Substitutions in a minibinder against a Strongyloidea Myb-like DNA-binding domain protein

The starting design is a 94-residue minibinder that lays its third and fourth helices against a mostly helical site on the target, a Myb-like DNA-binding domain protein from Strongyloidea (possibly one domain of it). All structures and binding effects are computed, and none has been tested experimentally.

Target: MARVLNRTAQDVTTMAGKLKHMKQTFVEWTQTEQKQLEAALQQFPKGCEERWDKIAAAVPTKTKEQCQQRLKELVELVRRKKAGKT

Starting design: DEYLLRLFLRIVRGASARTAFTLAILTRDAFAALRRSGASSRLLRIVRRAFLTSYNVAMAKASPSQSALKAEAREVFFEFIAIEEEDDEESNNQ

The two are predicted to dock like this:
């Protein structure tokens, strides 16, 4: 009985971790935050020293990891739309 | 080239939101074509600046009733960013 309950608790904990990760990957971006990211991408292009530290400073309500993930998601979305329209 | 950039920027800054959007599409396509042909980093930076100015003018001049234009322009912006990110992968593979 205790082993079954412990396994069930582990499964709930694992699912909670997956849901937290999904929320992080679907973090909402306000219009203001999106504009901040767009401006930062223009100021700090690929090859810029400390690019992501500078971008994160320009979007103070988001972490560096959230900014990187957002760009990756937007690039993937655009690439899939282009491939689907071929 | 700096002369042609200055002329282009003058034209864009006087353009309507729709005209600036068209210029953003044209400069995006020019950037991609020049990248594929092996154009210099200096020329690519010039065309990048032309693109960004065109995009920013389109976004700044679009009226609230032109929300569809703004959405299309944002898609074009991230398509340009995606093109730039591809260069990272190609450089790393050399």
């Amino acid at each position: 009985m205790a082993r079954v309950l412990n396994r069930t608790a582990q499964d709930v904990t694992t699912m909670a971790g997956k849901l937290k990760h999904m929320k992080q990957t679907f973090v909402e971006w306000t219009q203001t935050e999106q504009k901040q990211l767009e401006a930062a991408l223009q100021q700090f292009p690929k090859g810029c020293e400390e690019r992501w530290d500078k971008i994160a400073a320009a979007v103070p309500t988001k972490t560096k990891e959230q900014c990187q993930q957002r760009l990756k998601e937007l690039v993937e979305l655009v690439r899939r739309k282009k491939a689907g329209k071929t | 080239d700096e002369y042609l950039l200055r002329l282009f920027l003058r034209i864009v800054r006087g353009a309507s939101a729709r005209t600036a959007f068209t210029l953003a599409i044209l400069t995006r396509d020019a950037f991609a074509a020049l990248r594929r042909s092996g154009a210099s980093s200096r020329l690519l930076r010039i065309v990048r600046r032309a693109f960004l100015t065109s995009y920013n003018v389109a976004m700044a001049k679009a009226s609230p009733s032109q929300s569809a234009l703004k959405a299309e322009a944002r898609e074009v912006f991230f398509e340009f960013i995606a093109i730039e990110e591809e260069d990272d992968e190609e450089s790393n593979n050399q």

On binder helix 4, F77, F78, I81 and A82 cover a largely nonpolar patch that includes target L41, L71, L74 and V75. Helix 3 hydrogen-bonds to target E38, L41 and Q42, and the acidic end of the binder meets target K46 and R51. Below, residues belong to the binder unless assigned to the target. Each mutant is built on and compared with the reference, the best design so far.

Modeling E86->Q suggests essentially unchanged binding. This loop residue only grazes target R79, and glutamine adds just a glancing contact with target K46. The starting design remains the reference.

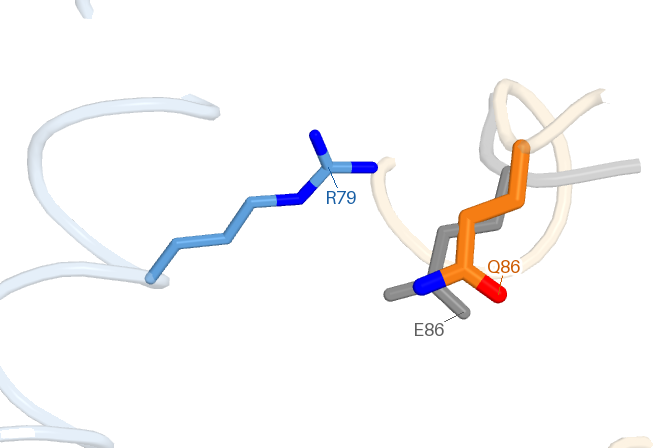
E86->Q beside target R79, with the old side chain gray, the new one orange and the target residue blue. In every panel, a dashed line is a polar contact in that particular model; the text counts only contacts that most of the models share.

Weaker binding is computed for R48->E, which is dropped. From helix 3, arginine hydrogen-bonds to the backbone of target L41 and Q42 and rests on target P45. Glutamate only brushes that proline and cannot donate to backbone carbonyls, which probably explains the loss.

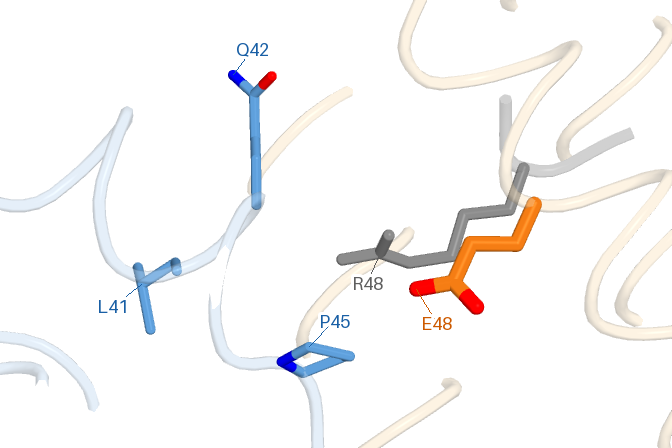
R48->E with target L41, Q42 and P45.

The model estimates that F78->W boosts binding, and this mutant becomes the reference. Tryptophan keeps the phenylalanine's packing against target E38, L41, L71 and L74 and adds a hydrogen bond to target E38, while A82 gains contact with target V78. A large ring with an NH donor seems to suit this acid-edged patch, although Y55, R74 and F77 lose some contact.

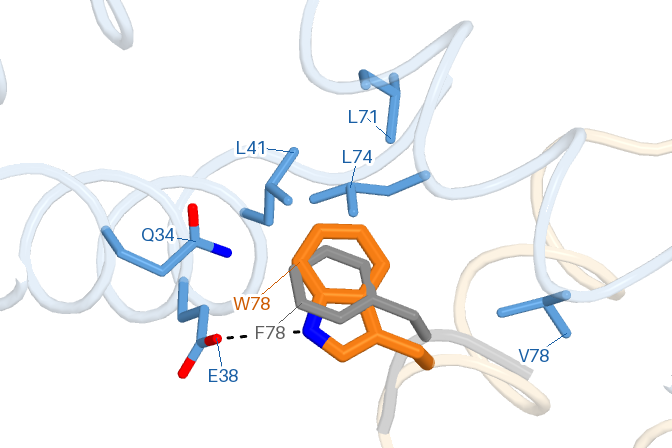
F78->W with target E38, L41, L71 and L74.

Carrying Y55->L and E85->Q, the design is predicted to bind more weakly than the reference, which stands. On helix 3, leucine loses the tyrosine's faint contact with target E38 and Q42. On helix 4, glutamine still lies against target L71 but gives up the salt bridge to target R51 and a backbone hydrogen bond with target K46. The lost charge is a plausible cause, though it is not isolated.

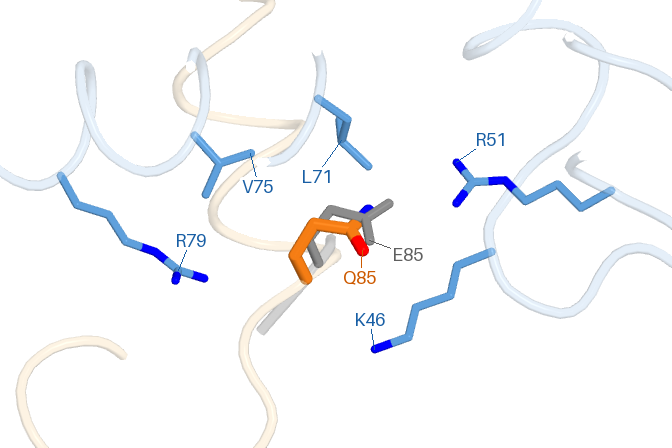
E85->Q with target K46, R51 and L71.

Predicted affinity stays flat for L26->M, so it is not kept. Neither side chain at this helix 2 position makes lasting contact with the target.

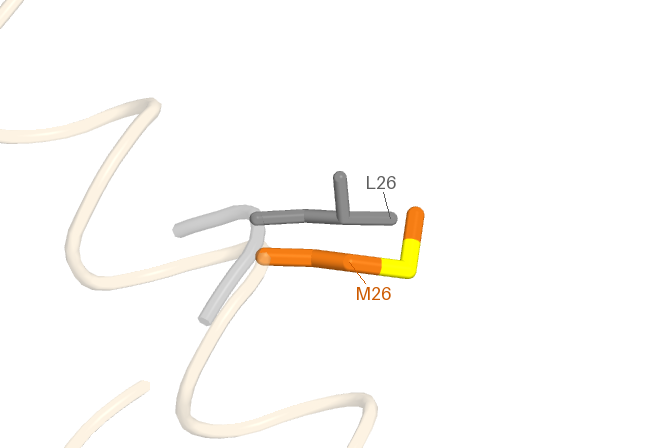
L26->M, with no target residue near enough to draw.

Against the reference, L52->K with W78->A is predicted to make a far poorer binder and is discarded. L52 had rested on target Q42 and W78 had covered the leucine patch, whereas the mutant cannot be placed reliably on the target. Removing the large ring is a likely cause, but the lysine may contribute.

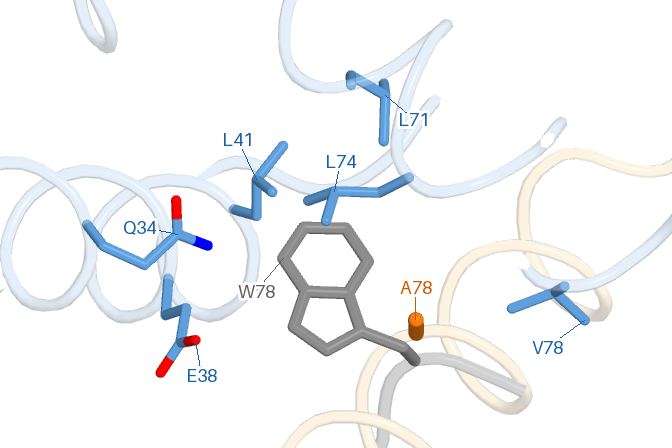
W78->A with target E38, L41, L71 and L74.

Modeling A82->I with D87->Q suggests much poorer binding, and neither is kept. Isoleucine touches target V75 and V78 as alanine did. In the following loop, position 87 loses its salt bridge to target K46, while E86 gains one to target R79. Crowding at 82 or the lost charge could be responsible, but the contacts do not account for so large a drop.

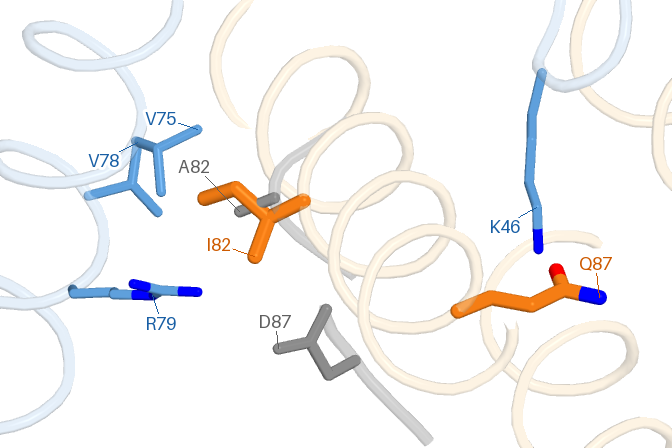
A82->I and D87->Q with target K46, V75, V78 and R79.

Tighter binding is computed for D1->S with E89->P, and both enter the reference. These loop positions have no persistent target contact before or after, so the contacts leave the gain unexplained.

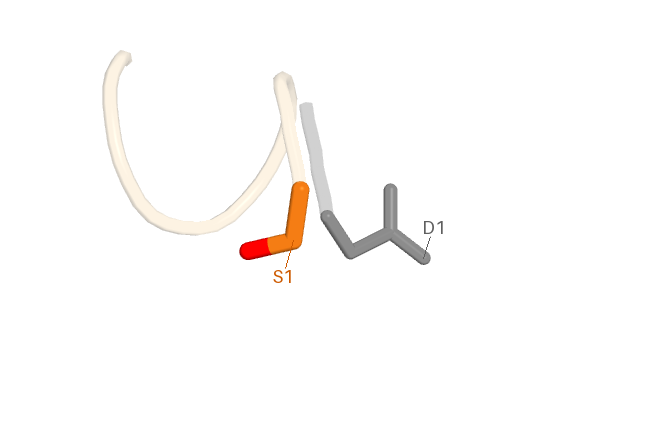
D1->S, with no target residue near enough to draw.

The model estimates that E85->R with D87->E greatly diminishes binding, leaving the reference as it is. Arginine loses the glutamate's hold on target K46, R51 and L71, and position 87 loses its light touch on target K46. R48 also releases the backbone of target Q42. A positive charge probably fits this basic region badly, and new bonds from Y55 and E86 do not compensate.

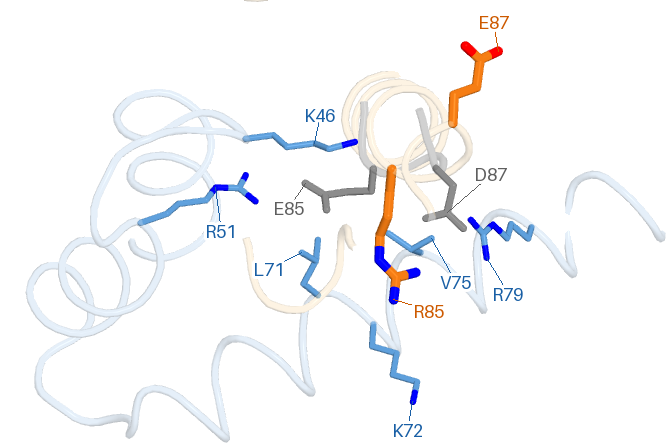
E85->R and D87->E with target K46, R51 and L71.

Carrying S41->R, the design is expected to bind much as the reference does. This helix 3 position does not engage the target with either side chain, and serine stays.

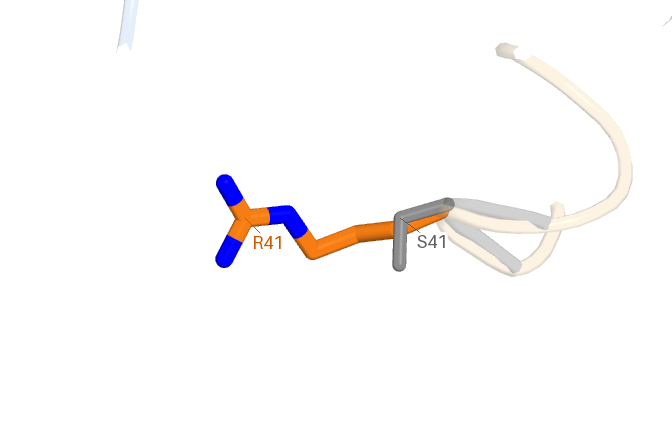
S41->R, with no target residue near enough to draw.

Predicted affinity goes down for E75->A with I81->A, and the pair is set aside. The first removes a salt bridge to target K81, and the second trims a side chain that skimmed target L41, L71 and V75. W78 also loses contact with target L71. Either truncation could underlie the decline.

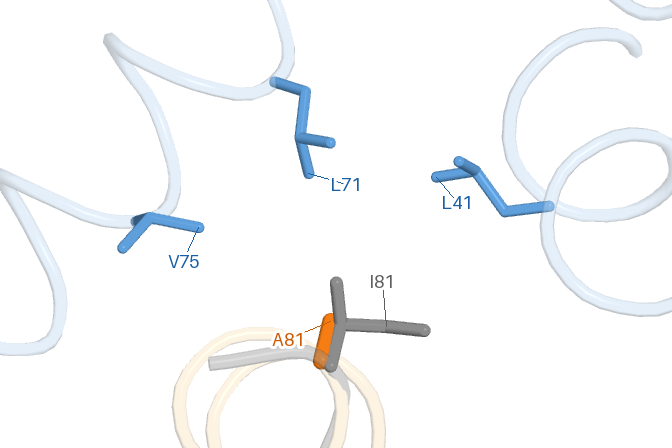
I81->A with target L41, L71 and V75.

Against the reference, E85->D with E86->K is predicted to give a far poorer binder and is not adopted. Aspartate keeps the salt bridge to target R51, and both positions keep backbone hydrogen bonds with target K46, but residues 85 and 78 no longer rest on target L71. Glutamate's length may therefore matter as well as its charge, or lysine may be unwelcome near basic target residues.

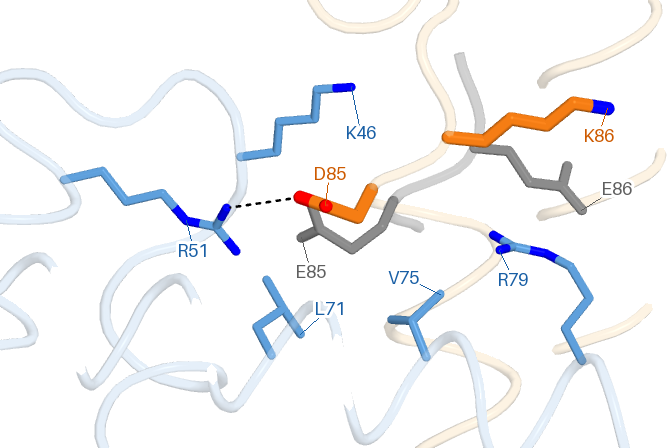
E85->D and E86->K with target K46, R51, L71 and R79.

Modeling R74->E with E85->R suggests much poorer binding, so the reference holds. Position 74, on helix 4, trades its salt bridge with target E38 for one with target K35, and W78 loses its hydrogen bond. R85 forfeits the pairing with target R51. Repulsion may add to these losses, since E74 lies near target E38 and R85 near target R79.

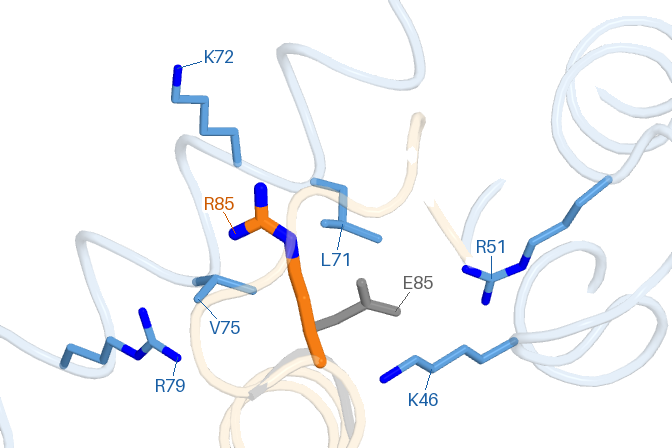
E85->R with target K46, R51, L71 and R79.

Tighter binding is computed for A68->R with R74->W, and both are carried forward. Position 68, on helix 4, stays clear of the target. W74 replaces the salt bridge to target E38 with a hydrogen bond, while W78 gains contact with target V75 and A82 loses it with target V78. Its location makes W74 the likelier contributor, but neither substitution is tested alone.

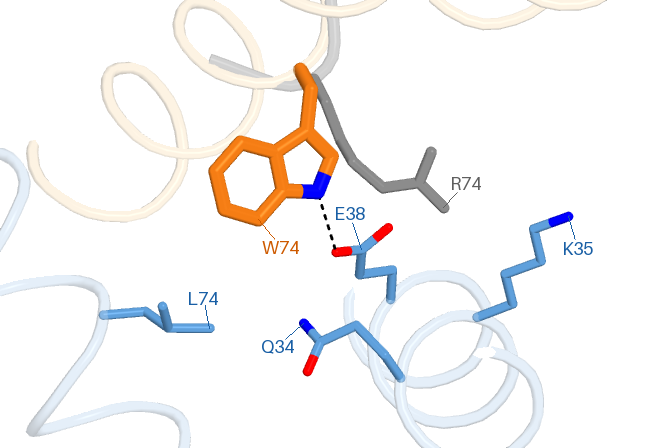
R74->W with target Q34, K35, E38 and L74.

The model estimates that R48->Y with E85->G sharply diminishes binding, and both are dropped. Tyrosine still covers target P45 but lacks the arginine's hydrogen bonds to the target backbone. Glycine loses the contacts with target R51 and L71 and scarcely reaches target K46. Both losses plausibly contribute.

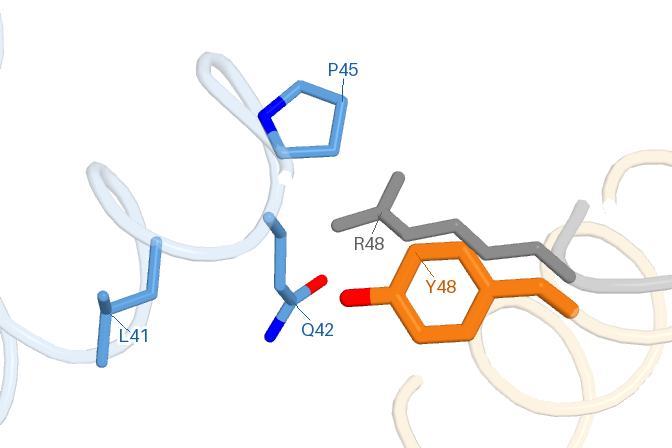
R48->Y with target L41, Q42 and P45.

Carrying F77->S and A82->F, the design is expected to bind far more weakly than the reference, which is retained. F77 had lain across target E38 and Q42, and A82 against target V75, but the mutant has no dependable modeled placement. Serine may leave a gap, and phenylalanine may be too bulky for the alanine's space.

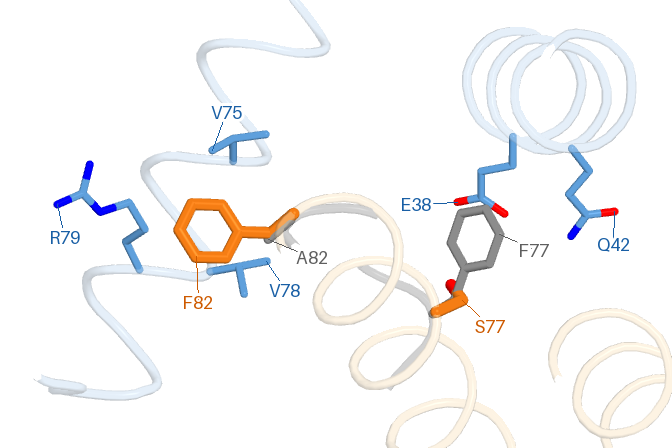
F77->S and A82->F with target E38, Q42, V75 and V78.

Predicted affinity is about level for E79->R with E86->K, so neither is taken up. On helix 4, arginine keeps the contact with target V78, adds a hydrogen bond to its backbone and reaches target K82, with no evident net benefit. Position 86 only grazes target K46 and R79 before and after. The tolerance of lysine here hints that E85->D drove the loss when it was paired with E86->K.

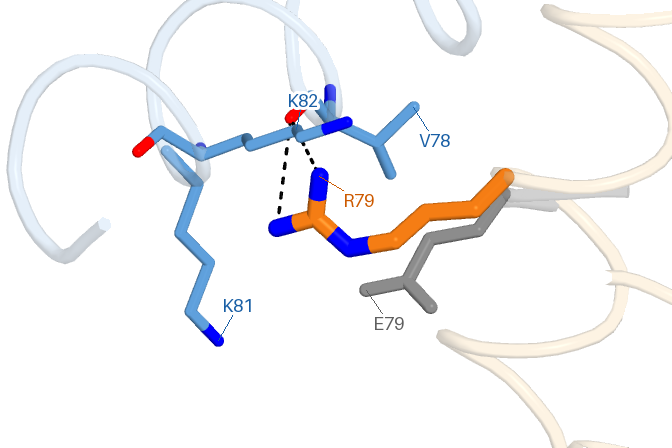
E79->R with target V78, K81 and K82.

The best design overall carries D1->S, A68->R, R74->W, F78->W and E89->P. It is predicted to bind far better than the starting design, and its interface is modeled with confidence.

Final design: SEYLLRLFLRIVRGASARTAFTLAILTRDAFAALRRSGASSRLLRIVRRAFLTSYNVAMAKASPSQSRLKAEAWEVFWEFIAIEEEDDPESNNQ

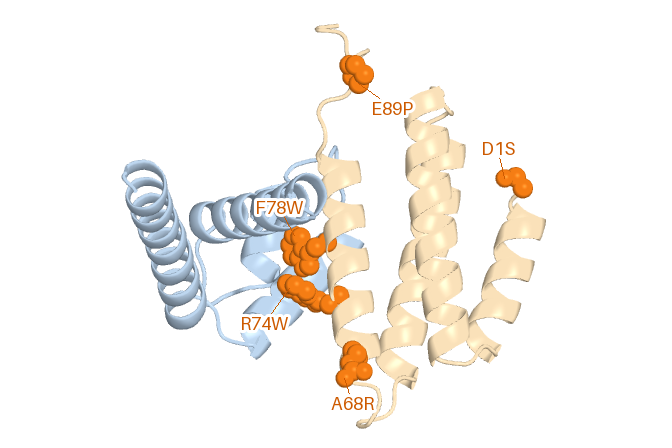
The final complex, with the target pale blue, the binder pale orange and side chains that differ from the start as orange spheres.

For this target, the predictions favor a large aromatic residue at binder position 78, where tryptophan covers target L41, L71, L74 and V75 and hydrogen-bonds to target E38. They also favor arginine at 48, bonding to the backbone of target L41 and Q42. These two preferences rest on single substitutions.

Paired substitutions point, less certainly, to glutamate at 85, which reaches both target R51 and L71, since every mutant replacing it is predicted to bind worse. They also support phenylalanine at 77, a small residue at 82, a hydrogen-bond donor such as tryptophan at 74, and keeping L52, E75 and I81. The predictions argue against acids at 48 or 74, a positive or shortened side chain at 85, added bulk at 82, and stripping the aromatic rings from 77 or 78.